# Mutating a nanobody against an SMI1/KNR4 family protein

The target, an SMI1/KNR4 family protein from Eubacteriales: MKLILRLLSIDKIEDFEKIYRMVLPEKYKLFIIEFGGGYFGYANIYSLDNSSNYFIMKHKSFVPNVYLPIADNGCGDFYVLKCNGEYCSDKIYYYTHDSQEITETAYHDILEYLLDVGLKAL

The starting binder, a 120-residue nanobody: QVQLQESGGGLVQAGGSLRLSCAASGSISGFIAIDWDRQAPGKQRELVATILGILLTAYADSVKGRFTISRDNAKNTVYLQMNSLKPEDTAVYYCNALQLISDDDPPQYWGQGTQVTVSS

Predicted starting complex, target first:
Amino acid sequence: MKLILRLLSIDKIEDFEKIYRMVLPEKYKLFIIEFGGGYFGYANIYSLDNSSNYFIMKHKSFVPNVYLPIADNGCGDFYVLKCNGEYCSDKIYYYTHDSQEITETAYHDILEYLLDVGLKAL
Amino acid sequence: QVQLQESGGGLVQAGGSLRLSCAASGSISGFIAIDWDRQAPGKQRELVATILGILLTAYADSVKGRFTISRDNAKNTVYLQMNSLKPEDTAVYYCNALQLISDDDPPQYWGQGTQVTVSS
Repeated sequence: MKLILRLLSIDKIEDFEKIYRMVLPEKYKLFIIEFGGGYFGYANIYSLDNSSNYFIMKHKSFVPNVYLPIADNGCGDFYVLKCNGEYCSDKIYYYTHDSQEITETAYHDILEYLLDVGLKAL
Repeated sequence: QVQLQESGGGLVQAGGSLRLSCAASGSISGFIAIDWDRQAPGKQRELVATILGILLTAYADSVKGRFTISRDNAKNTVYLQMNSLKPEDTAVYYCNALQLISDDDPPQYWGQGTQVTVSS
């Protein structure tokens, strides 16, 4: 993996966290630095780049305010983080738009999600 | 087509250490994910460690704090450092890698395995 393929510098990630008053999970930030947002295999991962079609804040209004959508299933449902104040947890939850329910996933962090859904490696 | 070959297995006493190597016949810079799996006789194969890209690692609960996965793209080699070994770690260890080439399902490459035996 070449670092020259990164879509977003760490400075821009830090600016995002300051602007939106969030502390994002470290593994999510490392993923964005190395791979950026968009499609990662079969997964659709939101970006922290405000010029991207996959910019994470374009999707924020679709879920309750305590949650942050980081990915979707292409059918209106979201994979979300739960944020307590500024701090967003590593654990991945699922928002079902039809029922407006939040359920736990088996994914303890974004890496498990990326391996299972994105790469079909689990 | 890339081939993977594991080495570094052997017999070791409990509490000891081993370093497994997974040497590739070609460049590993295009591999998106590289895993170590293990299989003990009569048991299901289990994921031991994975590295996604160069920064993101994950481990099975049974090996956290004892095992470390790493990759060295310049040497086309992936390593599994195994410390504080237990008899329960006895298994054949396999490396495997996924290469993201295009929109197709990524091809997966497997090594032939290396035996690790931990005596009490």

Residues are numbered sequentially along each chain, without an antibody numbering scheme. All structures and binding effects described here were computed, not measured.

## The site

The starting binder leaned mainly on CDR2, which covered a largely hydrophobic, helical surface of the target. Binder residues Thr50, Leu52, Leu56 and Ala58, with Ile32 from CDR1, met a patch that included the target's Phe31, Phe35, Phe40, Leu111 and Leu115. The backbone of binder Ile54 and Leu55 hydrogen-bonded to target Glu34.

Each trial mutated the best design so far, called the reference, and was compared with it.

## Trial 1: L56I

Binder Leu56, in CDR2, nestled against the target's Lys27, Leu30, Phe31 and Leu111. L56I lowered predicted affinity and was dropped. The variant could not be placed reliably on the target. Isoleucine is as hydrophobic as leucine but branches closer to the backbone, so shape probably mattered here.

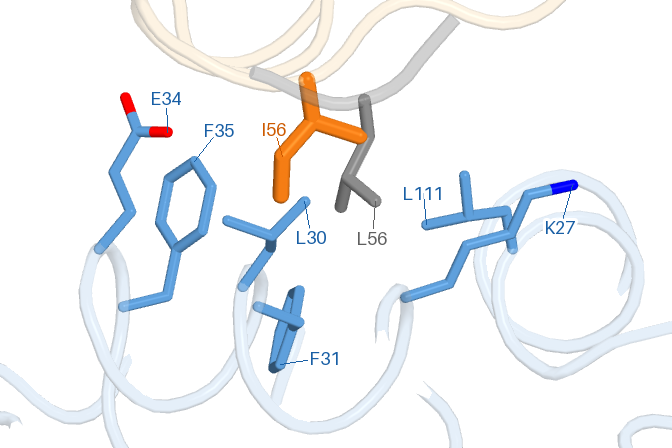
L56I near target Lys27, Leu30, Phe31 and Leu111, with the old side chain gray, the new one orange and target residues blue. In every panel, a dashed line is a polar contact in that particular model; the discussion ignores those that don't recur across predictions.

## Trial 2: G53K

Binder Gly53, in CDR2, only grazed the target's Glu34 and Phe35. For G53K, the prediction was a large impairment, and glycine stayed. No dependable binding mode emerged. Although lysine might have paired with Glu34, the loop may need glycine's small size or its unusual backbone freedom.

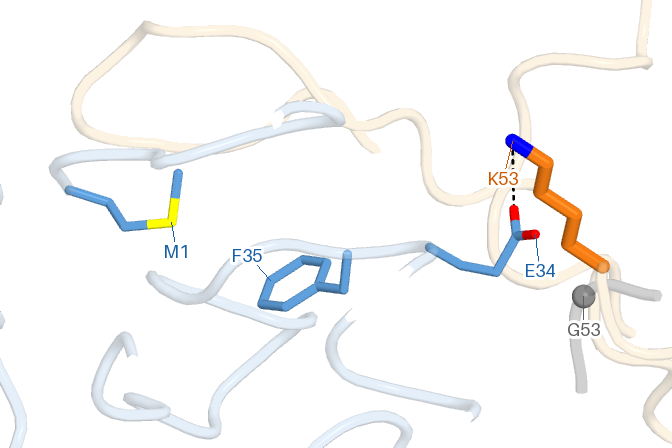
G53K beside target Met1, Glu34 and Phe35.

## Trial 3: L56H

This mutation put histidine where binder Leu56 met the target's Lys27, Leu30, Phe31 and Leu111. Grafting it onto the reference greatly loosened the predicted grip, and it was discarded. The modelled complex was uncertain, but a flat, polar ring plausibly suited this greasy pocket even less than isoleucine had.

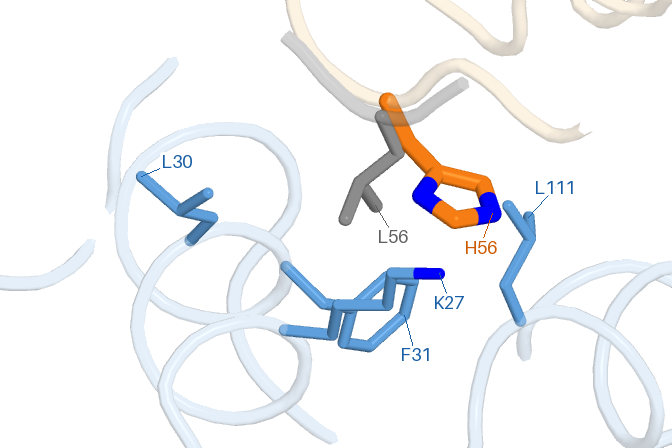
L56H, laid onto the earlier design's pose, among target Lys27, Leu30, Phe31 and Leu111.

## Trial 4: G53N and L56M

Two CDR2 residues changed together: Gly53, at the edge of target Glu34 and Phe35, and Leu56, in the pocket by target Phe31. The pair sharply reduced predicted affinity and was not kept. No trustworthy pose resulted. Asparagine added bulk and methionine altered the shape in the pocket, so either could have been responsible.

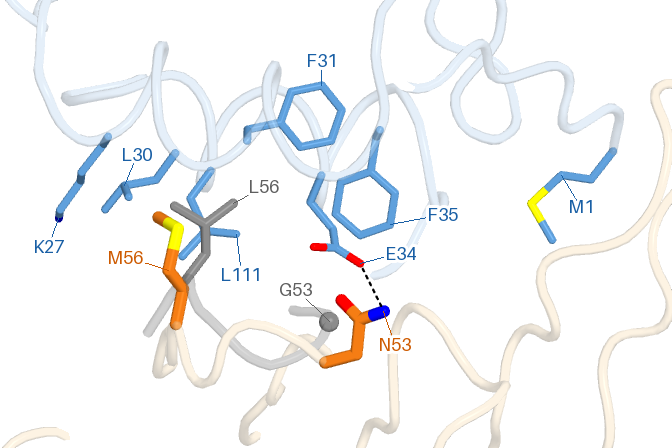
G53N and L56M with target Leu30, Phe31, Glu34, Phe35 and Leu111.

## Trial 5: D105E

Binder Asp105, in CDR3, brushed the target's Tyr42. D105E was a probable wash in the predictions, so the reference stood. Glutamate made only faint contact, now with target Met1. Lengthening a peripheral side chain while keeping its charge apparently changed little.

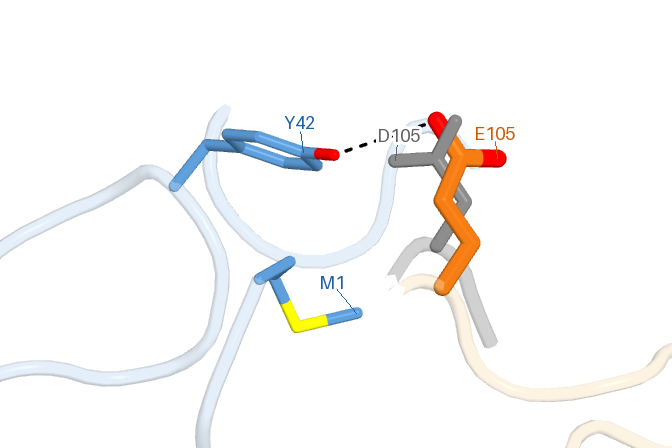
D105E near target Met1 and Tyr42.

## Trial 6: G53W

Tryptophan replaced binder Gly53, which lay lightly against target Glu34 and Phe35. The predicted grip became far looser, and the mutation was rejected. The binder had no convincing placement. As with lysine, the likely difficulty was fitting a side chain into this part of the loop.

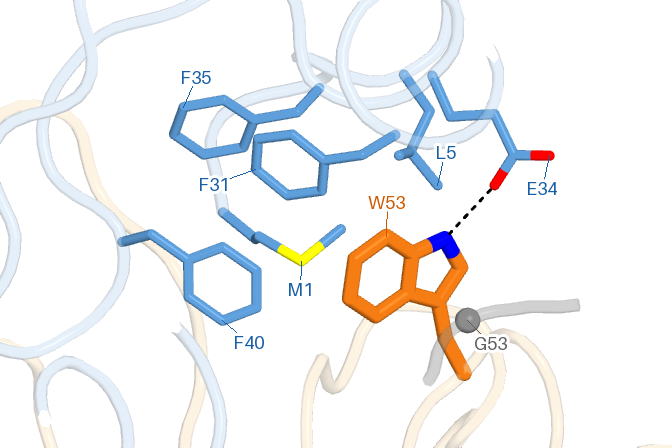
G53W with target Phe31, Glu34, Phe35 and Phe40.

## Trial 7: L56Y and D105F

Aromatic rings replaced binder Leu56, in the pocket by target Phe31, and binder Asp105, just within reach of target Tyr42. Together they greatly lowered predicted affinity and were set aside. The pose was unreliable. Earlier results at position 56 made tyrosine the likelier cause, though neither mutation was tested alone.

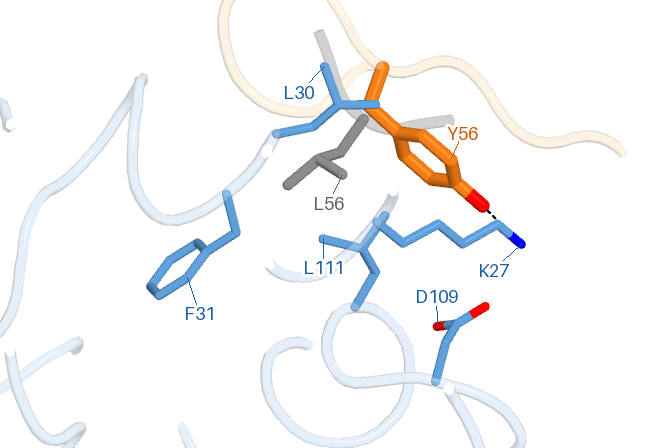
L56Y among target Lys27, Leu30, Phe31 and Leu111.

## Trial 8: D105L

This mutation removed the charge of binder Asp105, which had only skimmed target Tyr42. The computed result was essentially a tie, and aspartate was retained. Leucine did settle against the target's Tyr42 and Lys120, a reminder that added contact need not improve a design.

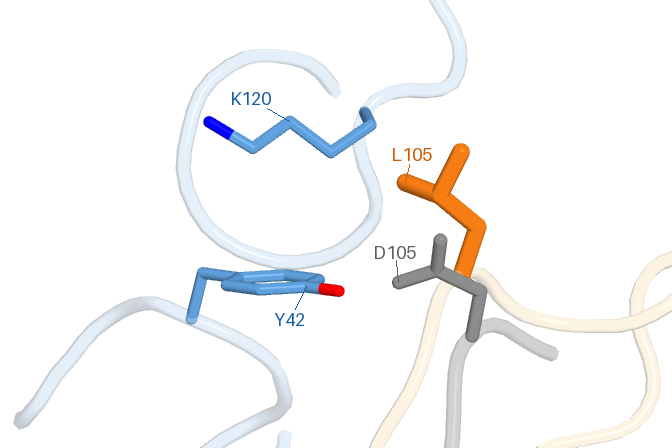
D105L beside target Tyr42 and Lys120.

## Trial 9: P106V and Q108R

Neither Pro106 nor Gln108, both in the binder's CDR3, had lasting contact with the target. Grafting on P106V and Q108R improved the predicted grip, and this design became the reference.

Val106 rested against the target's Met1 and Leu3, while Arg108 hydrogen-bonded to the backbone of target Leu119. Binder Asp103 gained a backbone-to-backbone hydrogen bond with target Leu3, and binder Leu98 and Leu47 reached target Met1 and Leu122, respectively. In exchange, binder Leu52 lost target Leu114, and binder Leu55 lost target Leu30.

Removing proline may have let CDR3 lie along the target's N-terminal segment, and arginine may have tethered the loop's end. Their separate contributions remained unknown.

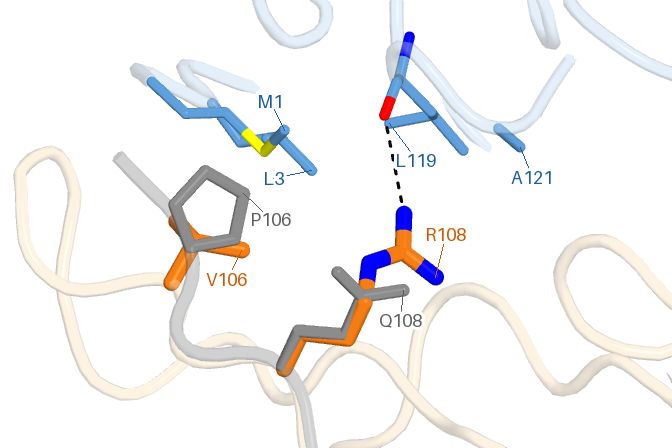
P106V and Q108R near target Met1, Leu3, Leu119 and Ala121, with the old binder laid onto the new pose.

## Trial 10: G53Q and D104E

Binder Gly53 made slight contact with target Glu34 and Phe35, as did CDR3's Asp104 with target Met1 and Lys2. G53Q with D104E sharply lowered predicted affinity, and neither was carried forward. No reliable complex was obtained. Suspicion fell on glutamine, given the other Gly53 variants, but the effect of D104E was not isolated.

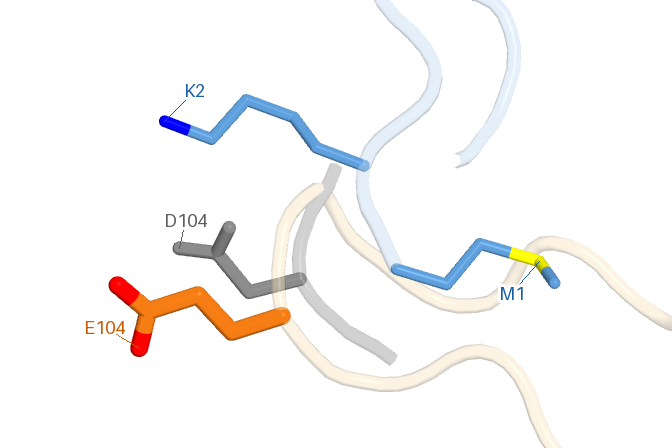
D104E, laid onto the earlier design's pose, beside target Met1 and Lys2.

## Trial 11: L100K

Binder Leu100, in CDR3, had marginal contact with the target's Leu3 and Leu5. L100K was predicted to be a large improvement and entered the reference.

Lys100 lay against target Leu3 and hydrogen-bonded to its backbone. Binder Ile32 also gained target Phe40, and binder Leu55 recovered target Leu30. Lysine probably suited this spot because its hydrocarbon stem can cover a leucine while its amino group reaches a backbone carbonyl.

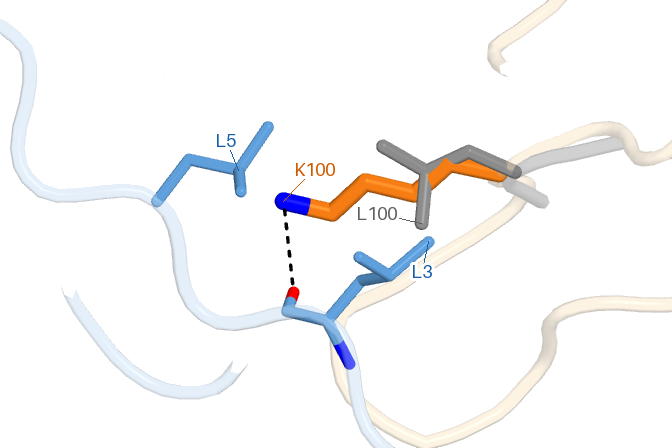
L100K next to target Leu3 and Leu5.

## Trial 12: A33M and L52K

Binder Ala33, in CDR1, scarcely reached target Leu119, whereas Leu52, in CDR2, pressed against target Phe35, Phe40 and Leu111. Adding A33M and L52K greatly weakened the predicted grip, and both were dropped. The pose became uncertain. Burying a charge in that hydrophobic cluster was probably costly, although crowding by methionine could have contributed.

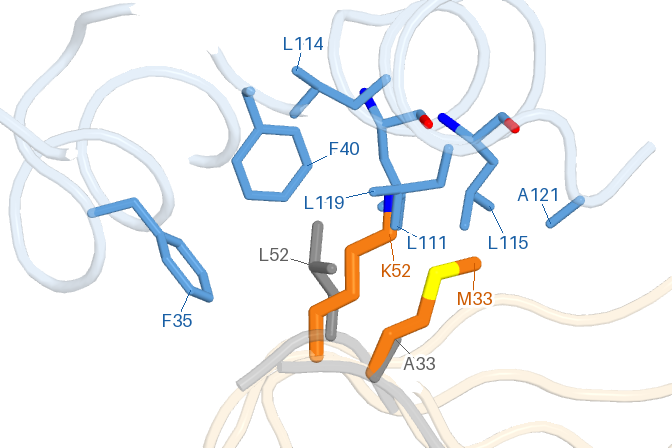
A33M and L52K, laid onto the earlier design's pose, with target Phe35, Phe40, Leu111 and Leu119.

## Trial 13: L55H

Binder Leu55, in CDR2, lay against target Leu30 and Glu34, and its backbone hydrogen-bonded to the latter. L55H reduced predicted affinity by a wide margin, so leucine remained. The variant had no dependable placement. Histidine could in principle keep the backbone bond, which suggested that leucine's nonpolar side chain mattered too.

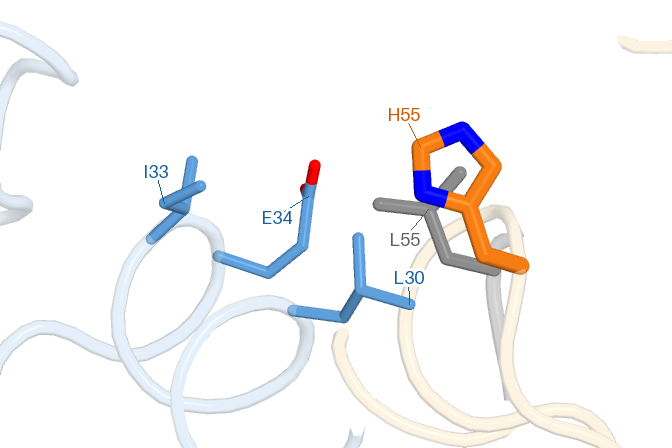
L55H beside target Leu30, Ile33 and Glu34.

## Trial 14: A58Y

Binder Ala58, in CDR2, contacted target Leu111. A58Y was a probable improvement by the predictions, and it joined the reference.

Tyr58 kept that contact and extended to the target's Glu112, Leu115 and Leu122, while binder Leu47, in the framework, gained target Ala121. The ring likely covered hydrophobic surface that alanine was too short to reach.

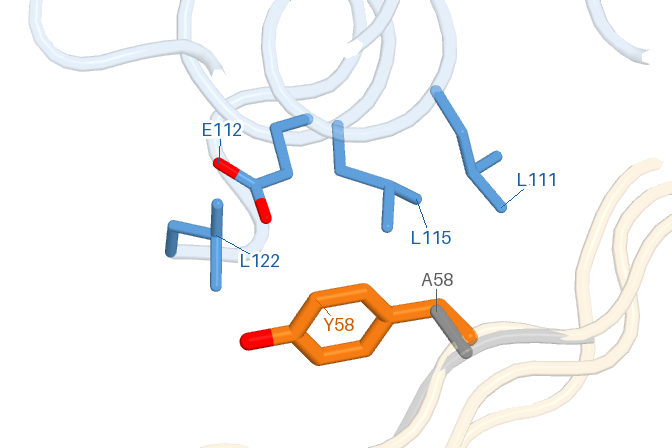
A58Y with target Leu111, Glu112, Leu115 and Leu122.

## Trial 15: I32N

Binder Ile32, in CDR1, bridged the target's Leu3, Phe35 and Phe40. Grafting on I32N loosened the predicted grip, and the reference was unchanged.

Asn32 kept only Phe35, and CDR3's contacts shifted. Binder Lys100 lost its packing and hydrogen bond with target Leu3, and binder Leu98 lost target Met1. Binder Ile101 picked up target Phe40 and Leu119, and binder Ser102 formed a backbone-to-backbone hydrogen bond with target Gly41, but these gains apparently fell short. Isoleucine probably helped hold the target's N-terminal segment where CDR3 could engage it.

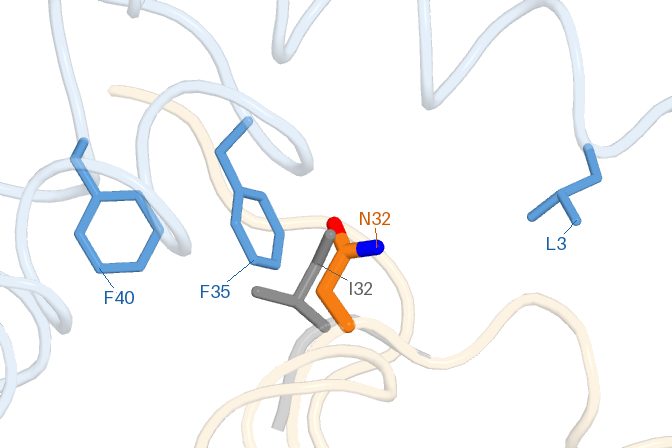
I32N among target Leu3, Phe35 and Phe40.

## The final design

The best design overall came from trial 14 and carried A58Y, L100K, P106V and Q108R. It was predicted to bind far better than the starting nanobody, with a confidently modelled interface.

Its sequence: QVQLQESGGGLVQAGGSLRLSCAASGSISGFIAIDWDRQAPGKQRELVATILGILLTYYADSVKGRFTISRDNAKNTVYLQMNSLKPEDTAVYYCNALQKISDDDVPRYWGQGTQVTVSS

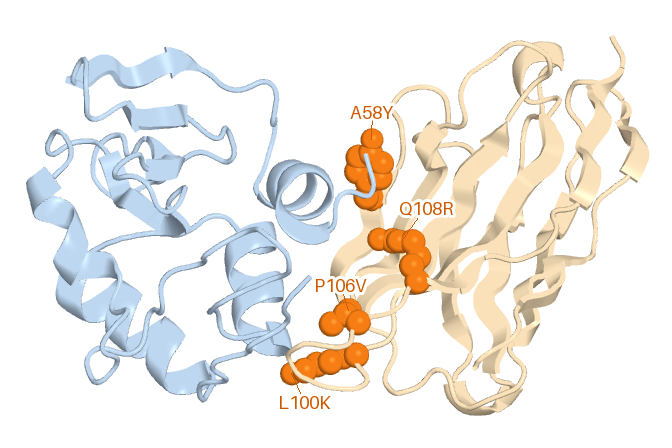
The final complex, with the target pale blue, the binder pale orange and the side chains that differ from the start as orange spheres.

## What the target wants from a binder

The predictions favored a hydrophobic core of binder Ile32, Leu52, Leu55 and Leu56 over the target's Leu30, Phe31, Phe35, Phe40 and Leu111. They preferred leucine at 56 even to isoleucine, and glycine at 53, next to the backbone hydrogen bonds to target Glu34. At binder position 58, they favored tyrosine's large ring, reaching toward the target's C-terminus.

In CDR3, the predictions favored Lys100, which both covered target Leu3 and bonded to its backbone. They also favored Val106 and Arg108 as a pair, one against target Met1 and Leu3, the other bonded to the backbone of target Leu119. Binder position 105 seemed indifferent to glutamate or leucine, at least in the starting design.

The changes to avoid, on these predictions, were adding a side chain at binder position 53, reshaping Leu56, and putting polar residues at 32, 55, 56 or, probably, 52.